# Nanobody swaps against a Streptomycetaceae CBS domain-containing protein

Target, a CBS domain-containing protein from Streptomycetaceae: MNAHVESPPKVGEVMHGPVVSVAADDSLWTAMDVMLGRGLRHLAVVRGETVQGVLADRELAAVWAMNPLGLKNVRAADALAPNQTFIGPEVDVVAAALRMRAAGADAFVVVDEARRPLGIVTDHDLLGVLAGLLGGEGEGVGAPAPRYHGAGHPTLLPD

Starting nanobody, numbered sequentially along the chain: QVQLQESGGGLVQAGGSLRLSCAASGQTSGIYAMGWFRQAPGKEREFVALITLDSGTAYYADSVQGRFTISRDNAETTVYLQMNSLKPEDTAVYYCAAIQSRRGRYIVVEIYWGQGTQVTVSS

Predicted complex (target, then binder):
Amino acid sequence: MNAHVESPPKVGEVMHGPVVSVAADDSLWTAMDVMLGRGLRHLAVVRGETVQGVLADRELAAVWAMNPLGLKNVRAADALAPNQTFIGPEVDVVAAALRMRAAGADAFVVVDEARRPLGIVTDHDLLGVLAGLLGGEGEGVGAPAPRYHGAGHPTLLPD
Amino acid sequence: QVQLQESGGGLVQAGGSLRLSCAASGQTSGIYAMGWFRQAPGKEREFVALITLDSGTAYYADSVQGRFTISRDNAETTVYLQMNSLKPEDTAVYYCAAIQSRRGRYIVVEIYWGQGTQVTVSS
Repeated sequence: MNAHVESPPKVGEVMHGPVVSVAADDSLWTAMDVMLGRGLRHLAVVRGETVQGVLADRELAAVWAMNPLGLKNVRAADALAPNQTFIGPEVDVVAAALRMRAAGADAFVVVDEARRPLGIVTDHDLLGVLAGLLGGEGEGVGAPAPRYHGAGHPTLLPD
Repeated sequence: QVQLQESGGGLVQAGGSLRLSCAASGQTSGIYAMGWFRQAPGKEREFVALITLDSGTAYYADSVQGRFTISRDNAETTVYLQMNSLKPEDTAVYYCAAIQSRRGRYIVVEIYWGQGTQVTVSS
């Protein structure tokens, strides 16, 4: 019966922080330095306060593996995928997951109406929410999704 | 760095109203959005409402749309949640949240949380 099906949560409900940003004109070397120094797998790229997209550690690793000088010569904005990697907090997690799949992205920056960062949501966050809906209530309450950095999964980049 | 203090929680009968408030203090420069989340026993924390402090744009969860109204005090980094037509399922601890941008060598946007205020709606 349809009355027993709960609506999916909104991305505003599952988003977390911090959102760490680099400027659009920063080099990928700067982006890597920030990721390593803070143990992050994702950075927002901003022009002023306006989110342009998200960079993932795997994108930086791919550039470095092809040409280590590429990190110094490529700007953060120029390394962004062409598809949008930001989303409003009112979008539900099912729609967000579909958009991530379509964009080939593993994270979105959650933004306000002026595209300022409110939080970040990852594919792992969305999978955890969906698993909780299918597996029952209370699972993993308040726990952040694992991040792959420093001490993390050794096969993340490159596979 | 940022301290958030919620108030206004309590016990109310179904159909009743409550008004929550949250005042931010400490290093409040750069806070540009504030709002509420809630957590019922045995459930995950869920989004309730968020308001941008400069434009006043509000976002609501579907479950509270039309019943709750978030508002701000422009003079004092403070937000309010007017909760009308309360239902037993609104029973939860309500947490204030603030979203702050801080600039340094790079930009960090942090989410700060209050300690929570209990709202109990009796049937």

All structures and binding outcomes here were computed, and none was measured.

## CDR2 and the base of CDR3

The first candidate put phenylalanine in place of Tyr59 in CDR2 and underperformed the starting design in silico. Tyrosine had rested against target Pro89 and hydrogen-bonded to Glu113, including its backbone. With phenylalanine no reliable pose emerged, suggesting that this arrangement depended on the hydroxyl.

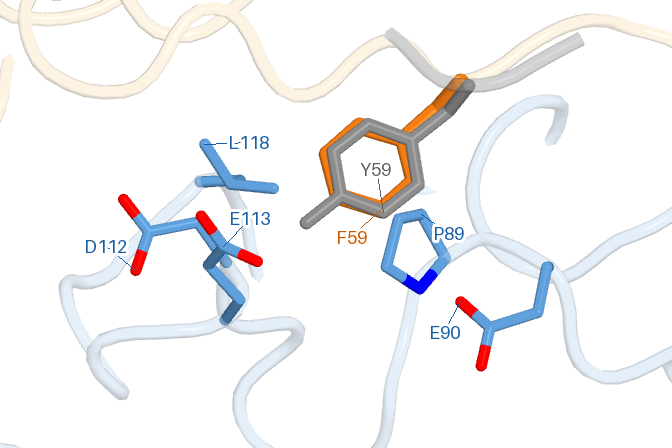
Phenylalanine in place of Tyr59 near target Pro89 and Glu113, with the old side chain gray, the new one orange and target residues blue. Dashes in these pictures mark polar contacts in a single prediction; the text counts only contacts that most of the models share.

Tryptophan in place of Ile111, in CDR3, outperformed the start by a wide margin in silico and became the working design. Isoleucine had met only target His16, whereas tryptophan spread across Met15, His16 and Gly17 and hydrogen-bonded to the Leu118 backbone. A broad ring with an NH donor probably suited this exposed main chain. The pose shifted, and binder Tyr59 lost its bond to the Glu113 backbone, while framework Glu46 and Asp62 stopped packing against the target.

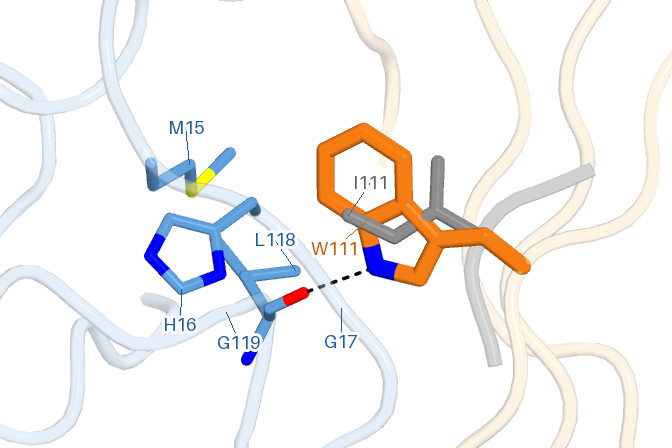
Tryptophan in place of Ile111 beside target Met15, His16, Gly17 and Leu118.

With arginine in place of Trp111, the next candidate underperformed in silico. Arginine kept target His16 and bonded to the Met15 backbone but gave up Gly17 and Leu118, so a flexible chain seemed a poor substitute for the ring. Binder Arg105 also lost a salt bridge to target Asp33.

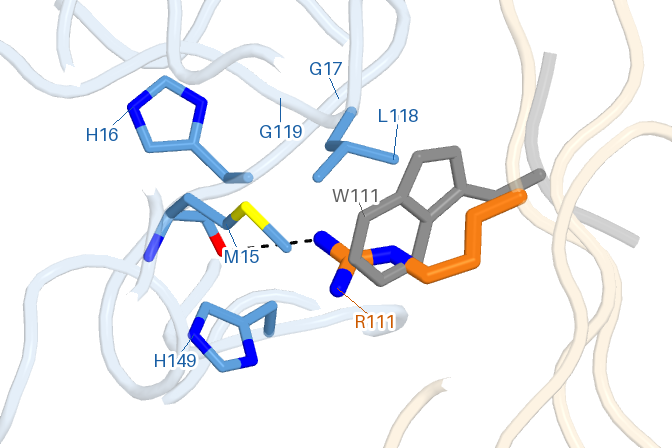
Arginine in place of Trp111 near target Met15, His16 and Leu118.

Phenylalanine in place of Tyr32 (CDR1), together with valine in place of Ile99 (CDR3), roughly matched the working design in silico and was not kept. Phe32 stayed against target Arg116 but traded Pro117 and its backbone hydrogen bond for Leu118, which the shorter Val99 now only grazed. In the shifted pose, binder Tyr59 regained the Glu113 backbone and Trp111 left Gly17. Gains and losses may have cancelled.

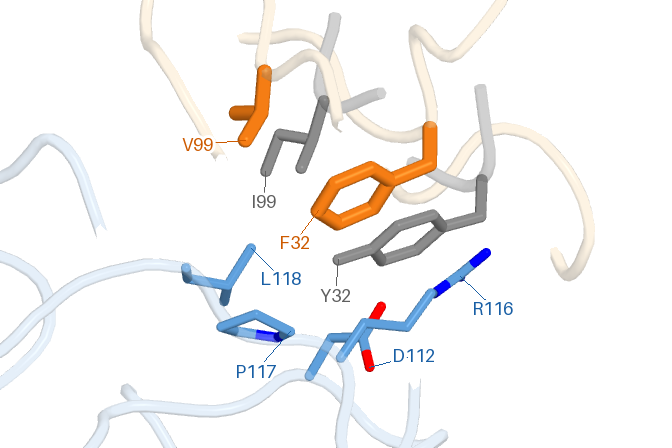
Phenylalanine in place of Tyr32 and valine in place of Ile99, near target Arg116, Pro117 and Leu118.

Glutamine in place of Trp111 underperformed in silico. It hydrogen-bonded to the backbones of target Gly17 and Leu118 but no longer covered Met15, suggesting that polar bonds could not replace the ring's surface. Elsewhere, binder Tyr59 recovered its backbone bond, while Glu46 came close to the like charge of target Glu13.

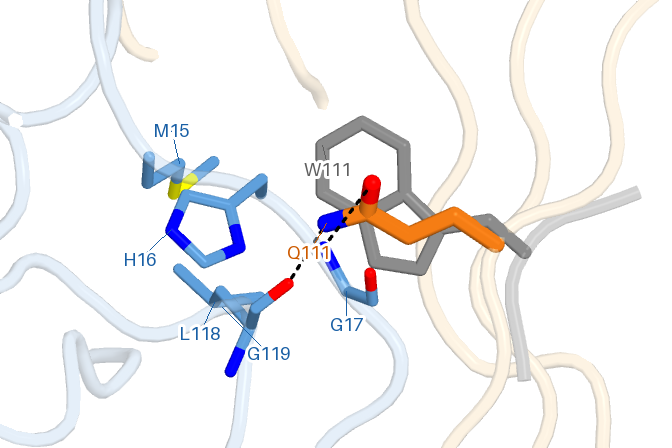
Glutamine in place of Trp111 beside target His16, Gly17 and Leu118.

## The CDR3 stretch along the target strand

A candidate with tyrosine in place of Val108 also underperformed in silico. Both side chains lay against target Val20, so the larger ring found no new partner. The pose moved, perhaps to accommodate it.

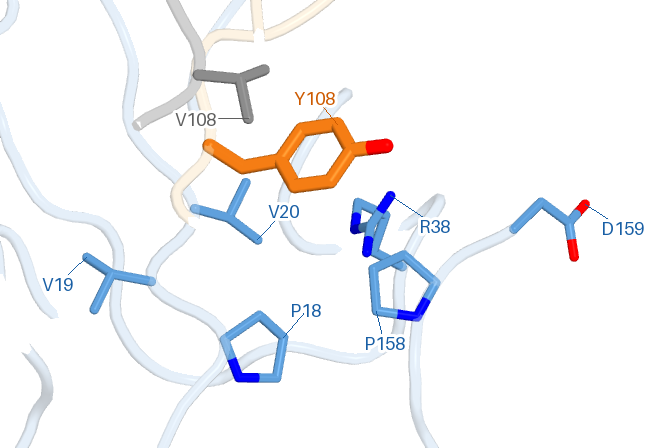
Tyrosine in place of Val108 near target Pro18, Val19 and Val20.

Proline in place of Ile107, combined with tyrosine in place of Trp111, underperformed badly in silico, and no dependable pose was found. Ile107 had lain against target Ser21 and paired with it backbone to backbone, which proline, lacking an amide hydrogen, could disrupt. Tyrosine also changed the ring that had covered target Met15 to Gly17, so neither swap could be blamed alone.

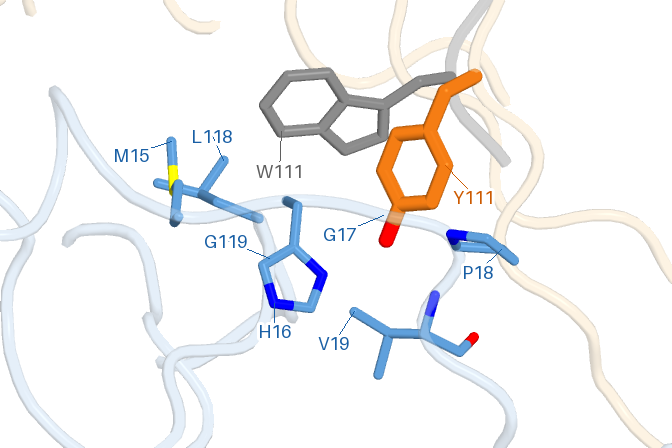
Tyrosine in place of Trp111, laid onto the earlier pose near target Met15, His16 and Leu118.

When phenylalanine went in place of Tyr106, the candidate underperformed in silico. Either ring sat against target Val20, Val34 and Arg38, and binder Tyr59 even regained its backbone bond. These contacts did not explain the decline.

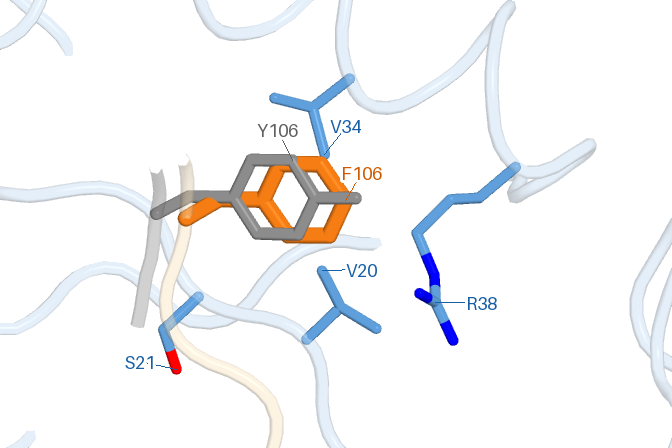
Phenylalanine in place of Tyr106 among target Val20, Val34 and Arg38.

## CDR2 and the middle of CDR3

Phenylalanine in place of Tyr59, now alongside Trp111, outperformed the working design in silico and was carried forward. It surrendered the hydrogen bond to target Glu113 but kept Pro89 and added Lys10, Gly12, Glu13 and Glu90. The same swap had hurt the starting design. A likely difference was that the pose had since shifted and loosened tyrosine's hold on Glu113, making the hydroxyl worth less than wider packing.

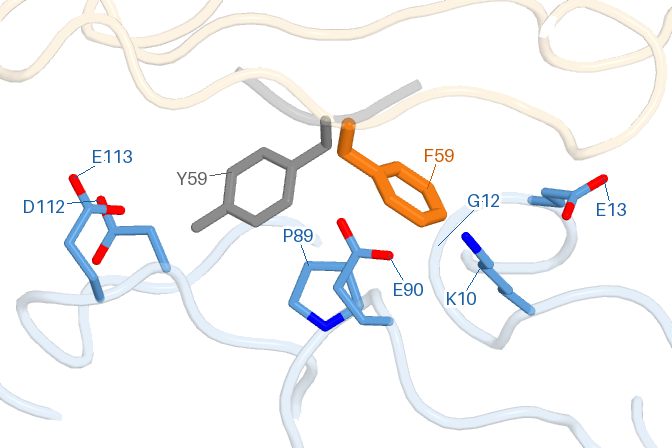
Phenylalanine in place of Tyr59 among target Lys10, Gly12, Glu13, Pro89 and Glu90.

Threonine in place of Arg105, in CDR3, underperformed severely in silico and left the pose uncertain. Arginine had no consistent target contact in the working design, so no specific loss accounted for this. Its earlier salt bridge to target Asp33 hinted that the positive charge mattered.

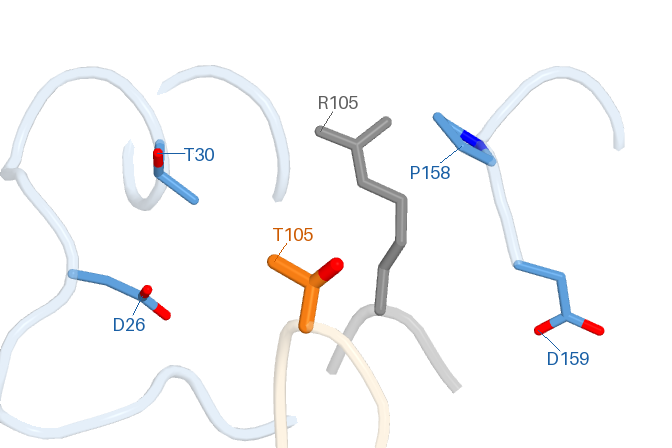
Threonine in place of Arg105, laid onto the earlier pose near target Asp26, Thr30 and Asp159.

The next candidate paired isoleucine in place of Tyr106 with leucine in place of Trp111, and greatly underperformed in silico. No trustworthy pose remained. Aliphatic chains had replaced the rings covering target Val20, Val34 and Arg38 and the Met15 to Gly17 stretch, though their separate effects were unknown.

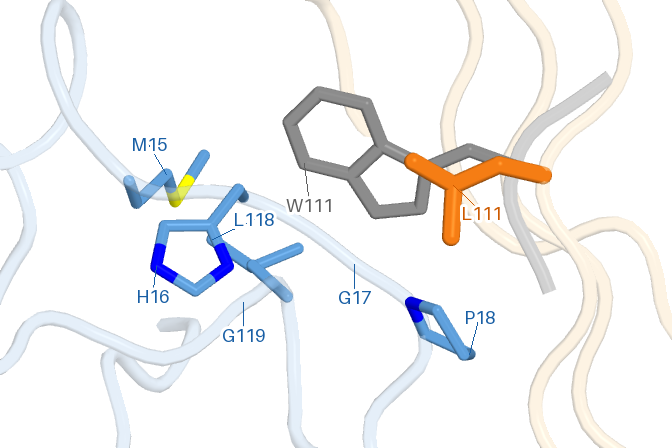
Leucine in place of Trp111, laid onto the earlier pose near target Met15, His16 and Gly17.

Phenylalanine in place of Arg105 heavily underperformed in silico, again without a credible pose. Since neither a small polar residue nor a large hydrophobic one could stand in, arginine may have contributed through attraction to acidic target residues or by shaping CDR3.

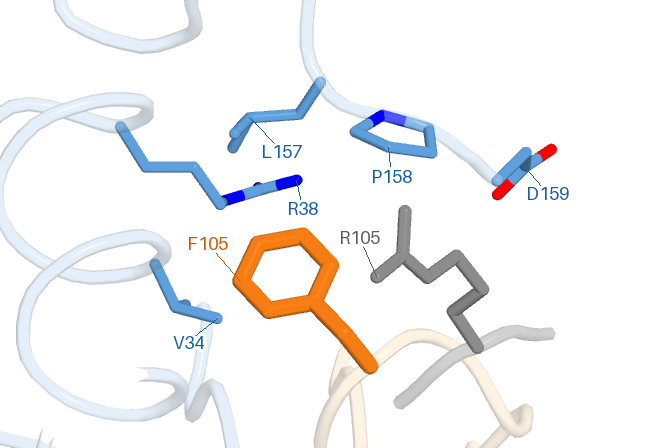
Phenylalanine in place of Arg105, laid onto the earlier pose near target Val34, Arg38 and Leu157.

Valine in place of Thr52, in CDR2, ran about level in silico and was set aside. Threonine's hydrogen bond to target Glu113 gave way to glancing contact with Asp112, Glu113 and Arg116. That bond apparently added little.

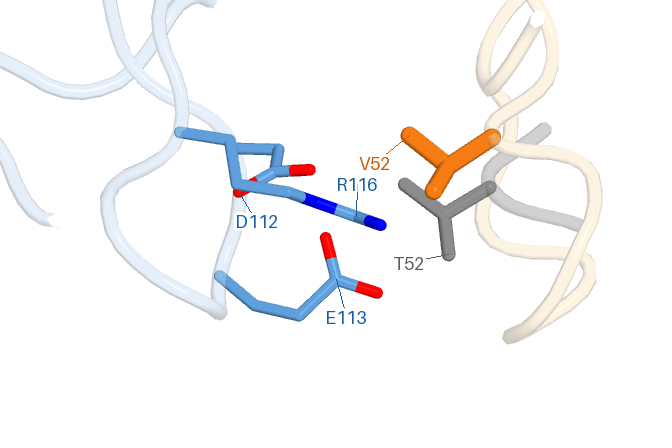
Valine in place of Thr52 near target Asp112, Glu113 and Arg116.

Phenylalanine in place of Tyr106, retried with Phe59 present, underperformed sharply in silico. The ring kept target Val34 but lost Val20 and Arg38, and binder Trp111 came away from His16. Tyrosine was thus preferred in both backgrounds. Its hydroxyl, bonded to target Arg38 in the starting design, may have helped seat the loop, although that bond was not seen in the working design.

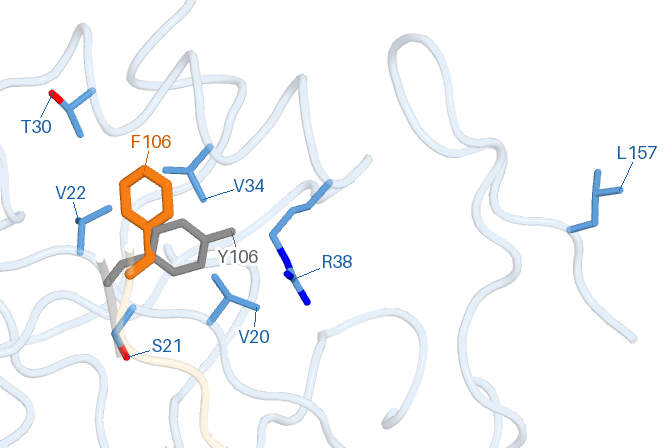
Phenylalanine in place of Tyr106 near target Val20, Val34 and Arg38.

## The flanks of CDR3 and neighboring CDR2

With threonine in place of Val109, the candidate outperformed in silico and became the working design. Like valine, threonine paired with the backbone of target Val19 and touched Pro117, while binder Val108 lost contact with Val20. The contacts offered no clear reason for the gain, though a similarly branched but more polar residue might suit a partly exposed strand.

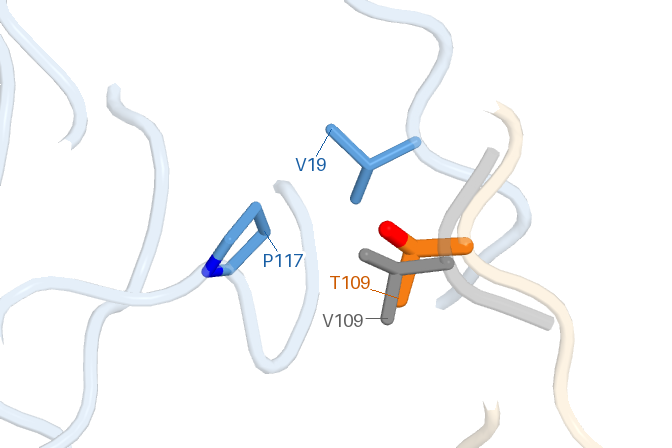
Threonine in place of Val109 beside target Val19 and Pro117.

Tyrosine in place of Arg103 underperformed in silico. Arginine had brushed target Gly48 and Glu49, while tyrosine brushed only Glu49 in a shifted pose. Losing a positive charge near that glutamate was a plausible cause, but such light contacts were thin evidence.

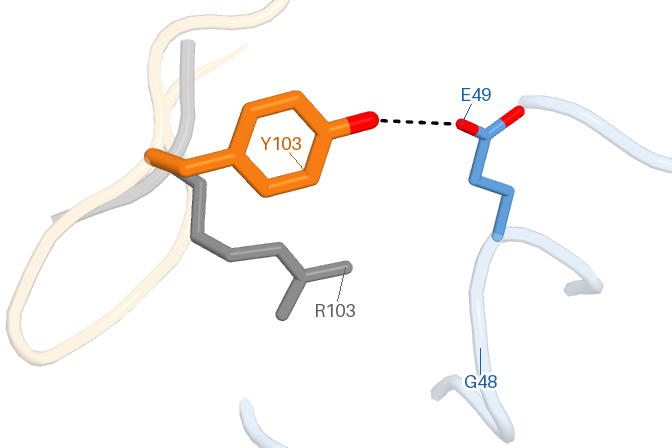
Tyrosine in place of Arg103 near target Gly48 and Glu49.

Valine in place of Thr52, this time with leucine in place of Ile99, outperformed the working design in silico, and both swaps were kept. Leu99 lay against target Leu118 as isoleucine had, while Val52 only skimmed Asp112, where threonine had packed, and Arg116. As the pose shifted, binder Phe59 picked up Lys10 and Glu13 again and Arg102 reached Pro158, whereas Leu50 left Leu118 and Trp111 left Met15. Valine alone had been neutral in an earlier background, but leucine was never tested alone, so the credit belonged to the pair.

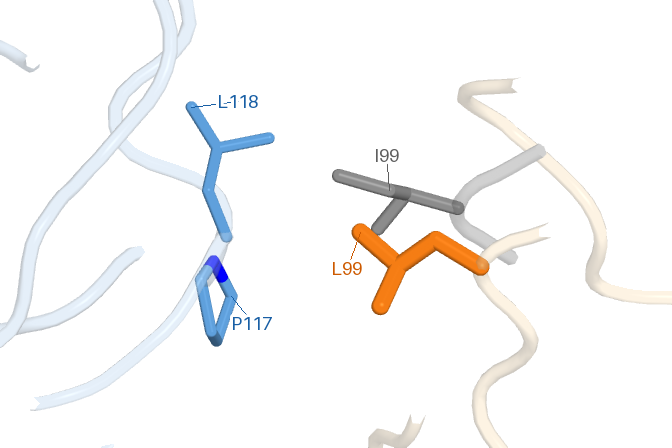
Leucine in place of Ile99 beside target Pro117 and Leu118.

## The resulting interface

That candidate, carrying Val52, Phe59, Leu99, Thr109 and Trp111, was the best overall. It far outperformed the start in silico, with a confidently predicted interface.

Final nanobody: QVQLQESGGGLVQAGGSLRLSCAASGQTSGIYAMGWFRQAPGKEREFVALIVLDSGTAFYADSVQGRFTISRDNAETTVYLQMNSLKPEDTAVYYCAALQSRRGRYIVTEWYWGQGTQVTVSS

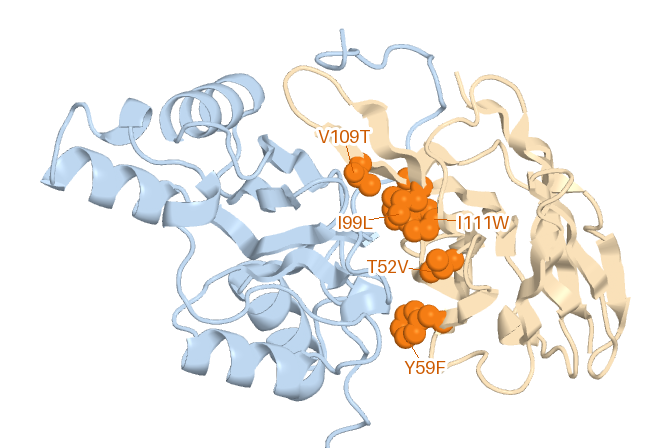
The whole final complex, with the target pale blue, the binder pale orange and side chains that differ from the start as orange spheres.

The predictions favored a CDR3 that paired with the target strand, binder Ile107 to Ser21 and Thr109 to Val19. They preferred tyrosine at binder position 106, over target Val20, Val34 and Arg38, and tryptophan at 111, bonded to the Leu118 backbone. With Trp111 in place, they favored phenylalanine at 59 against target Lys10, Gly12, Glu13, Pro89 and Glu90, and kept an aliphatic residue at 99 against Leu118.

Around this core, the modelled interface held salt bridges from binder Arg105 to target Asp33, Asp54 to Arg116 and Asp62 to Lys10, although only Arg105 was probed. The predictions argued against replacing binder Arg103 or Arg105 with uncharged residues, removing the Tyr106 hydroxyl, exchanging Trp111 for a flexible polar chain, or putting a bulky ring at 108. Proline in the paired strand also looked risky, though it was never tried alone.